The target was a bacterial cyclic nucleotide-binding domain-containing protein: MQSNALGKVYQANEIIVRQGEVGNCMYVIQSGKVELIKGSEGHEIFVGELGEGDFFGEMELFVKEPRAVTVRALSEVRVLTVDQKLLLRRIQEDPSLGFRIIQKLSHRVRELETELINATRAHLDDALEMIRHSSQ

The starting antibody Fv, numbered sequentially along each chain, was: VH: QVQLQQSRAELARPGASVKMSCKASGYTFTSYIMQWVKQRPGQALEWIGYISPYNGDTKNNQKFKDKATLTADKSSSTAYMQLSSLTSDDSAVYYCARGIAYLEYWGQGTTLTVSS VL: DIVLTQSPAILSVTPGDSVSLSCRASQSVSKNLHWYQQRSHESPRLLITYASKLESGIPSRFSGNGSGTDFTLNINSVETEDFGMYFCQQRSSGLITFGGGTKLEIK

Structure prediction before any mutation:
């Protein structure tokens, strides 16, 4: 996914978006890598790593919620800022863009489902272990 | 092709200072954070600190605050670490490594021996 | 500071054995846990990022799992080039810490 417009540059270790802040745009990575994290310092939860051609921040365009994650640059990063109007125009011009966004979100949902199943299984295993100890 | 070439082994006396180098090639030097790591013989790795070659910002492990000074030269794509007031505890191999969350590329190490 | 405790300190095995190396964090690091190999007289080599993501060029006999405080590096069917030191590493609040290491040696 590429744009003719040049995006804003962030340096390694800079925060591009901070969890909990209000925003009305998404970002398309033109170069570099970022990591997505939730939570506070010392209790950060890794959500994903993204690179060139990837996007983030799209939920604020669709759901009108505060930023769900913090996004930190892992290198020098160039990102294009895309608001809802620009996004809709680009999808009208190239419908395959809309399809690629849906594919990426679908893959992300599958990944989250897998993580949830694994976490639930781990909690059940812990509970069963406690029950086993209690019955000895 | 990313390479981090570190300077040669150093022999120093207690109380002296040494400055070692880490020359980067195969990537844009200013686009990545450079880390420094200490490893005494037979011991674990110990994080010293990092420098941003872009703007010179540094962060050091508190243990090394008064021991290690990190600098970088954009024109030569070289990061430097100066160790001051040397003691025998400073005898170790010192690595530079590129990264933030994890350290993807490592230099070959510079051995420092501090002896009377 | 977050302390990473690796066990065992030394693991003696025969080529072909399968092994698991443990790393325990003093508080949750989520999946922000990475693994390195260091062969004798070499610098460390990144193996696994974020607990389970195998780095490019690393053989598939290596795998990792865990989240929170308990992490495992698995080596399925150890080969002679696998002997050496293994370290775990985390980063939080801009601070990096390493585990004490596990030496994998030939029995």
């Amino acid at each position: 996914m590429q744009s003719n417009a040049l995006g804003k540059v962030y340096q390694a270790n800079e925060i591009i978006v901070r969890q909990g802040e209000v925003g009305n745009c998404m970002y398309v990575i033109q170069s570099g890598k970022v990591e997505l994290i939730k939570g506070s310092e010392g209790h950060e939860i890794f959500v994903g790593e993204l690179g060139e051609g990837d996007f983030f921040g799209e939920m604020e365009l669709f759901v009108k919620e505060p930023r769900a994650v913090t996004v930190r640059a892992l290198s020098e990063v160039r990102v294009l800022t895309v608001d809802q109007k620009l996004l809709l125009r680009r999808i009208q011009e190239d419908p395959s863009l809309g399809f690629r966004i849906i594919q990426k979100l679908s893959h992300r949902v599958r990944e989250l489902e897998t993580e949830l199943i694994n976490a639930t299984r781990a909690h059940l295993d812990d509970a069963l272990e406690m029950i086993r100890h209690s019955s000895q | 092709q990313v390479q981090l070439q570190q300077s040669r082994a150093e022999l120093a006396r207690p109380g002296a200072s040494v400055k070692m180098s880490c020359k980067a090639s195969g990537y844009t030097f200013t686009s990545y954070i450079m880390q420094w790591v200490k490893q005494r013989p037979g011991q674990a790795l110990e994080w010293i600190g990092y420098i941003s070659p872009y703007n010179g910002d540094t962060k050091n492990n508190q243990k090394f605050k008064d021991k290690a000074t990190l600098t970088a030269d954009k024109s030569s794509s070289t990061a430097y670490m100066q160790l001051s007031s040397l003691t025998s505890d400073d005898s170790a191999v010192y690595y530079c490594a590129r990264g933030i969350a994890y350290l993807e590329y490592w230099g070959q190490g510079t051995t420092l021996t501090v002896s009377s | 500071d977050i302390v990473l405790t690796q066990s065992p300190a030394i693991l003696s095995v025969t080529p072909g054995d399968s092994v698991s190396l443990s790393c325990r964090a003093s508080q949750s690091v989520s999946k922000n846990l990475h693994w390195y190999q260091q062969r004798s007289h070499e610098s460390p080599r990144l193996l696994i990022t974020y607990a389970s993501k195998l780095e490019s060029g690393i053989p598939s006999r290596f795998s990792g799992n865990g989240s929170g405080t308990d992490f495992t590096l698995n080596i399925n069917s150890v080969e002679t080039e696998d002997f050496g030191m293994y370290f775990c590493q985390q980063r939080s609040s801009g601070l990096i810490t390493f585990g004490g290491g596990t030496k994998l040696e030939i029995k």

Every structure and outcome below was computed, and none was confirmed by experiment.

The first mutant combined heavy S31K, Y32L and I33L, and ranked lower than the starting design. Heavy K31, in CDR-H1, kept a backbone hydrogen bond to target E76 and traded serine's additional hydrogen bond for a salt bridge. Heavy L32 lay against target S75 as the tyrosine had, while heavy L33 touched target N13 as well as A12. The contacts offered no clear culprit.

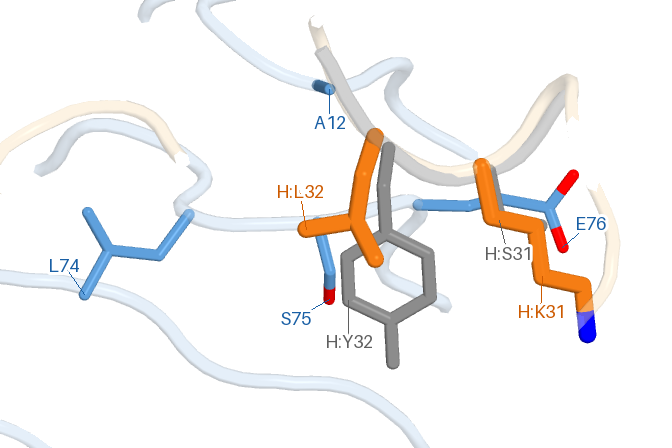
Heavy S31K and Y32L near target S75 and E76, with old side chains gray, new ones orange and target residues blue. Dashes in these pictures mark polar contacts in a single prediction; the discussion ignores those that don't recur across predictions.

Light Y50P ranked far lower. The CDR-L2 tyrosine had rested on target F46 and hydrogen-bonded to E35, whereas the mutant could not be placed reliably on the target. Proline lacks both the aromatic ring and the hydroxyl, and may also have strained the loop.

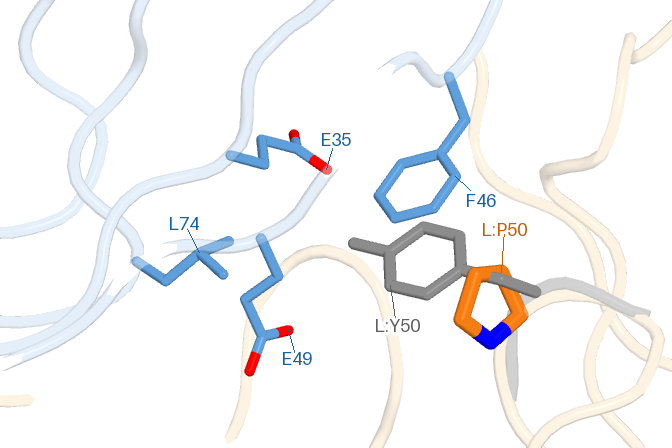
Light Y50P laid onto the earlier pose, beside target E35, F46 and E49.

Heavy I100Q with light S30T and S93D ranked higher and became the template, the design that subsequent swaps were made on. In CDR-H3, the isoleucine had nestled against target A12, N13 and L74; glutamine kept L74 and hydrogen-bonded to the A73 backbone. Light D93 extended serine's contact with target E41 to G42 and E44, bonding to the G42 backbone despite the nearby negative charge. Light T30 loosened its hold on target I45 and F46, light N32 gained contact with F46, and heavy Y102 lost its bond to target E49. The new backbone bonds may have outweighed the losses.

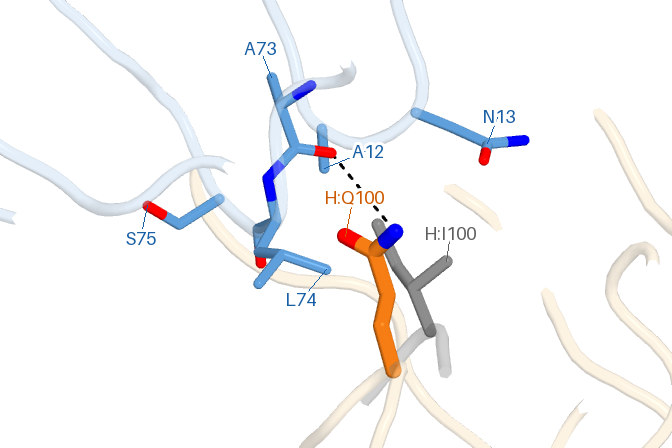
Heavy I100Q among target A12, N13, A73 and L74.

On its own, heavy I33L ranked higher and was carried forward. Leucine met target A12 just as isoleucine had, but heavy Q100 gained a hydrogen bond to target N13. Moving the side chain's branch point may have let the glutamine settle better. This swap had therefore not necessarily been the liability in the first mutant.

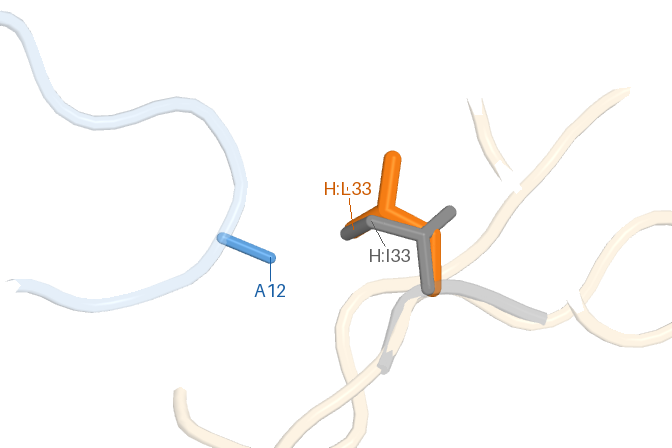
Heavy I33L next to target A12.

A lower rank followed heavy S31N and Y32F with light N32T. Heavy N31 held the backbone bond to target E76 but lost serine's additional one. Heavy F32 still touched target S75, and light T32 still touched target F46. Each swap altered a polar group, but the cost could not be assigned to any one.

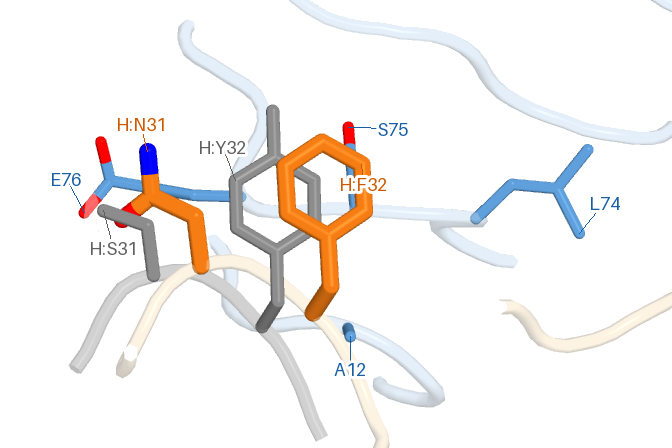
Heavy S31N and Y32F beside target S75 and E76.

Heavy Y50F and A101L with light D93N ranked about level with the template, which was retained. Without its hydroxyl, heavy F50 lost the hydrogen bond to target N13. Heavy L101 reached target E35, F46 and L74, where alanine had only grazed L74. Light N93 preserved the bond to the target G42 backbone while removing the like charge near E44. Gains and losses may have cancelled.

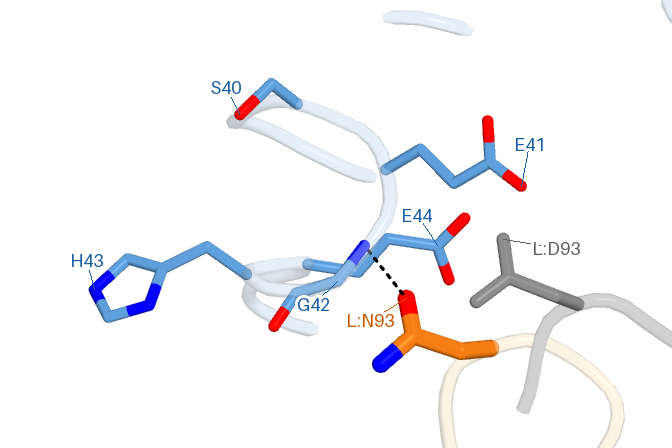
Light D93N along the target loop from S40 to E44.

The mutant carrying heavy S31Y and Y50N with light D93E ranked far lower. It yielded no dependable binding geometry, so new contacts could not be read. The original residues had hydrogen-bonded to target E76, N13 and G42, respectively, and changing all their lengths together may have put those partners out of register.

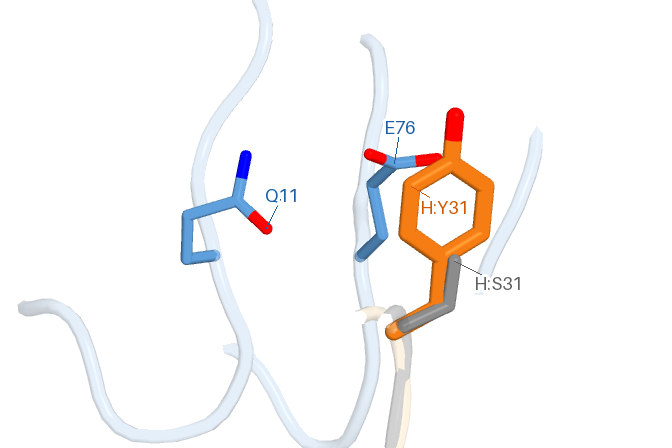
Heavy S31Y laid onto the earlier pose, near target Q11 and E76.

Heavy Y54H with light N32H and Y50N ranked lower. Heavy H54 added a hydrogen bond to its existing contact with target Q11, and light H32 stayed against target F46. Light Y50 had by now been lying across target F46 and E49 and bonding to E49; asparagine only brushed E49, which heavy Y102 now touched. Losing that ring was a plausible cause, though it was not isolated.

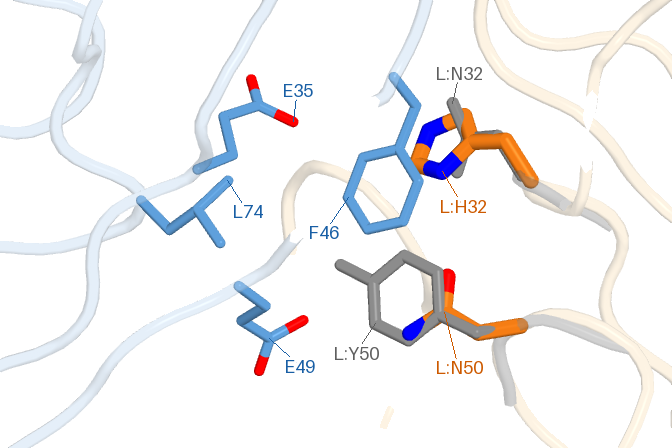
Light Y50N and N32H near target E35, F46 and E49.

Reverting with heavy Q100I lowered the rank. Isoleucine regained its nonpolar contacts with target A12, N13 and L74, and heavy L33 also touched N13, but the hydrogen bonds to N13 and the A73 backbone disappeared. This single swap showed that glutamine mattered here, probably because its amide satisfied polar groups that a hydrocarbon could only cover.

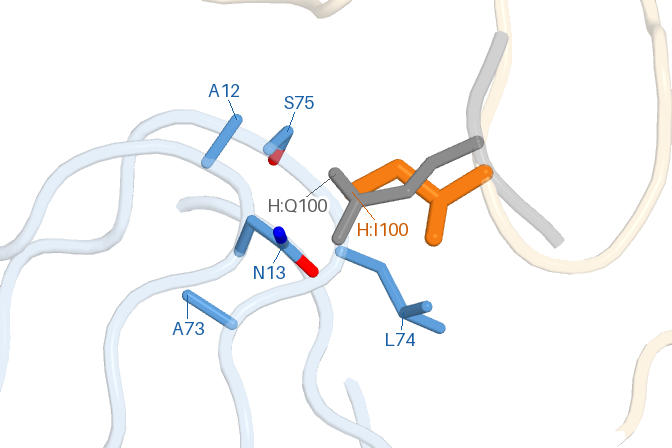
Heavy Q100I beside target A12, N13, A73 and L74.

Three CDR-L3 swaps, light R91P, S92T and L95V, ranked higher and together formed the new template. Light R91 had made a salt bridge to target E35 but also sat near the positive R72; proline made no lasting target contact. Light T92 newly skimmed target E44, and light position 95 stayed clear of the target before and after. Light D93 gained a hydrogen bond from its backbone to target E44. Relieved repulsion or a better-shaped loop could have explained the gain.

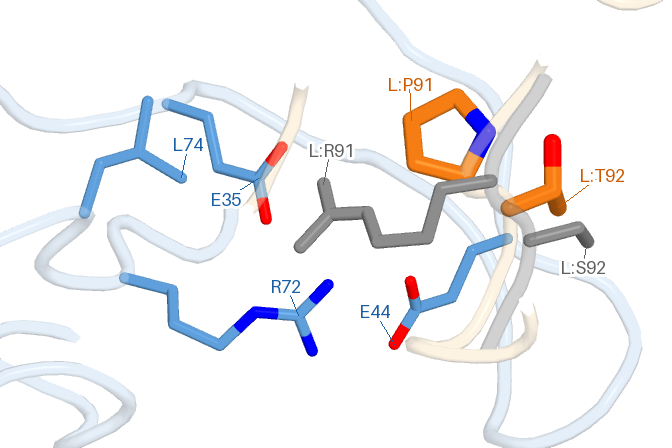
Light R91P and S92T near target E35, E44 and R72.

With heavy Q100F and Y102N plus light K31L, the rank fell a long way. Heavy F100 touched target N13 and L74 but could not make glutamine's hydrogen bonds. Heavy Y102 had been bonding to target K33, and the shorter asparagine found no stable partner. Closer contact of light L31 with target F46, and of heavy S31 with E76, apparently did not repay those polar losses.

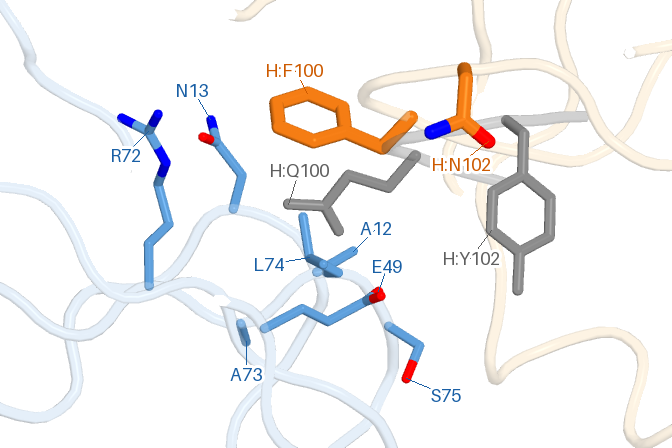
Heavy Q100F and Y102N with target N13, E49, A73 and L74.

Light Y50F ranked far lower. The ring still lay across target F46 and E49, but the hydrogen bond to E49 was gone. Since only a hydroxyl had been removed, this suggested that the target's carboxylate needed a polar partner when covered by the binder.

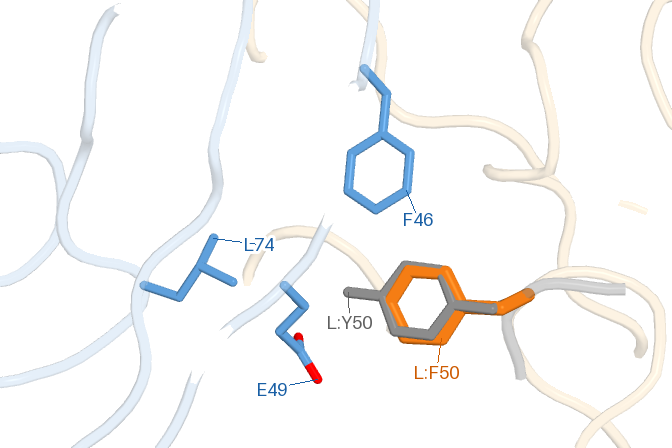
Light Y50F against target F46 and E49.

Heavy A101F with light T30W and D93Y also ranked far lower, and no trustworthy complex emerged. In the template, heavy A101 touched target L74, light T30 bonded to the target F46 backbone, and light D93 bonded to G42 and E44. Large aromatic rings at all these close-fitting sites may have crowded the interface.

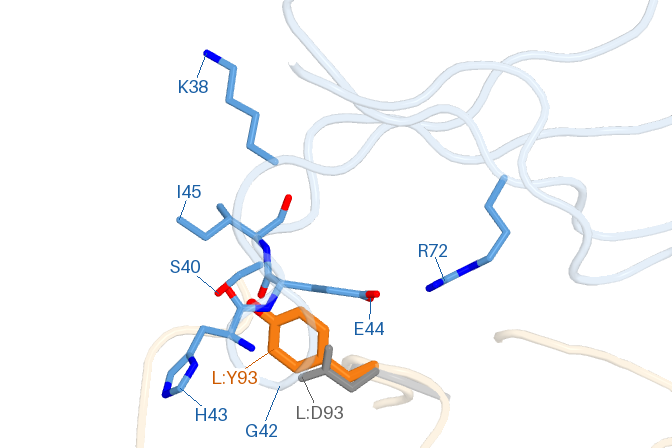
Light D93Y laid onto the earlier pose, near target G42, H43 and E44.

Heavy S31T left the rank essentially unchanged and was not adopted. Threonine kept the backbone pairing with target E76 and rested against that residue, while serine's additional hydrogen bond was lost. That bond thus seemed dispensable, at least with a similarly small replacement.

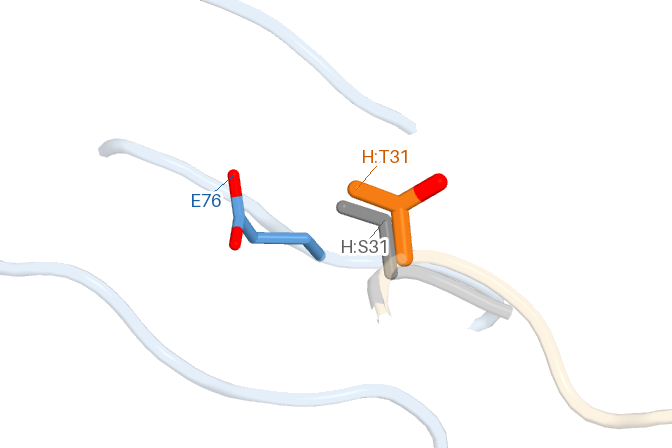
Heavy S31T beside target E76.

For light Y50D, the result was a far lower rank and no credible placement on the target. Aspartate removed the ring that had covered target F46 and would have brought a negative charge toward E49, tyrosine's hydrogen-bond partner. Both effects were probably unfavorable.

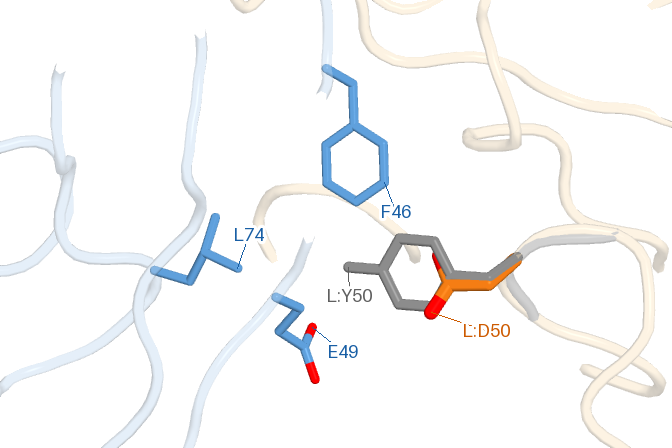
Light Y50D laid onto the earlier pose, near target F46 and E49.

Light Y50H ranked on a par with the template, which stayed in place. Histidine maintained ring contact with target F46 and E49 without bonding to E49 itself. Instead, heavy Y102 came against E49 and supplied a hydrogen bond. That compensation, absent with phenylalanine, may have explained why this ring was tolerated.

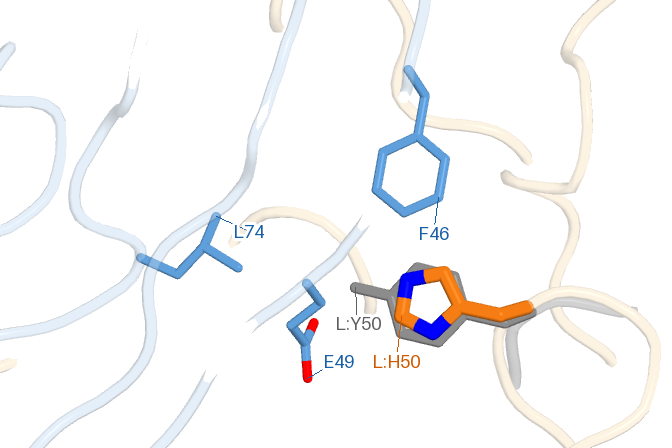
Light Y50H against target F46 and E49.

Heavy S31A and Y102L with light D93V ranked far lower. Heavy A31 retained the backbone pairing with target E76 but not the additional bond, and heavy L102 made no lasting contact where tyrosine had bonded to target K33. Light V93 still touched target E44 but lost the bonds to G42 and E44. Given the tolerance of heavy S31T, the other two swaps were the likelier causes.

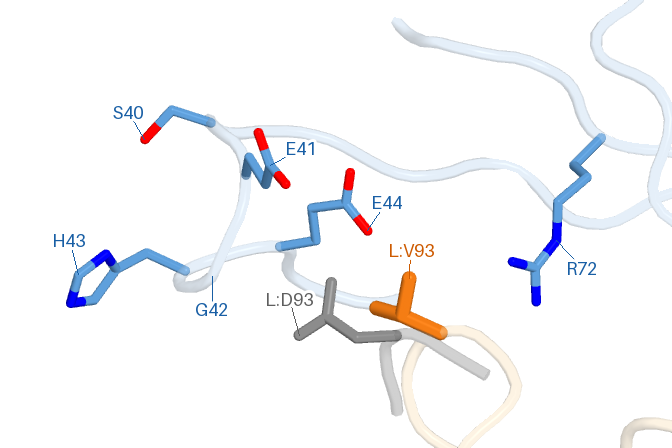
Light D93V beside target G42, H43 and E44.

The best design carried heavy I33L and I100Q with light S30T, R91P, S92T, D at position 93 in place of S, and L95V. It ranked far higher than the start and had a confidently predicted interface: VH: QVQLQQSRAELARPGASVKMSCKASGYTFTSYLMQWVKQRPGQALEWIGYISPYNGDTKNNQKFKDKATLTADKSSSTAYMQLSSLTSDDSAVYYCARGQAYLEYWGQGTTLTVSS VL: DIVLTQSPAILSVTPGDSVSLSCRASQSVTKNLHWYQQRSHESPRLLITYASKLESGIPSRFSGNGSGTDFTLNINSVETEDFGMYFCQQPTDGVITFGGGTKLEIK

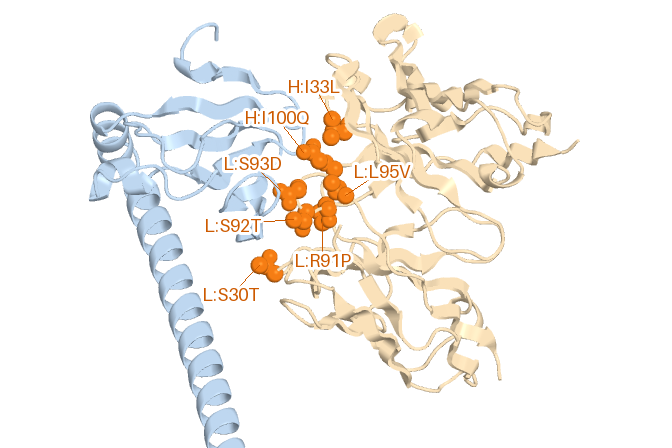
The final complex, with the target pale blue, the binder pale orange and side chains that differ from the start as orange spheres.

Overall, the predictions favored polar groups placed precisely around the target's exposed F46 and L74. The clearest preferences came from single swaps: glutamine at heavy 100, bonding to target N13 and the A73 backbone; leucine at heavy 33, against target A12; and tyrosine at light 50, covering target F46 while bonding to E49. Histidine was an acceptable alternative at light 50, where phenylalanine, proline and aspartate ranked far lower. Serine or threonine suited heavy 31, opposite target E76.

With less certainty, because the swaps came in groups, the predictions favored aspartate or perhaps asparagine at light 93 for the target's G42–E44 loop, tyrosine at heavy 102 for target K33, and a CDR-L3 with proline replacing the arginine near target R72. Heavy Y32, Y50 and Y54 completed the interface at target S75, N13 and Q11, as did light T30 and N32 at F46. Predicted binding tended to suffer when hydrogen-bonding side chains gave way to purely nonpolar ones, when several small contact residues became bulky at once, or when an acid faced target E49.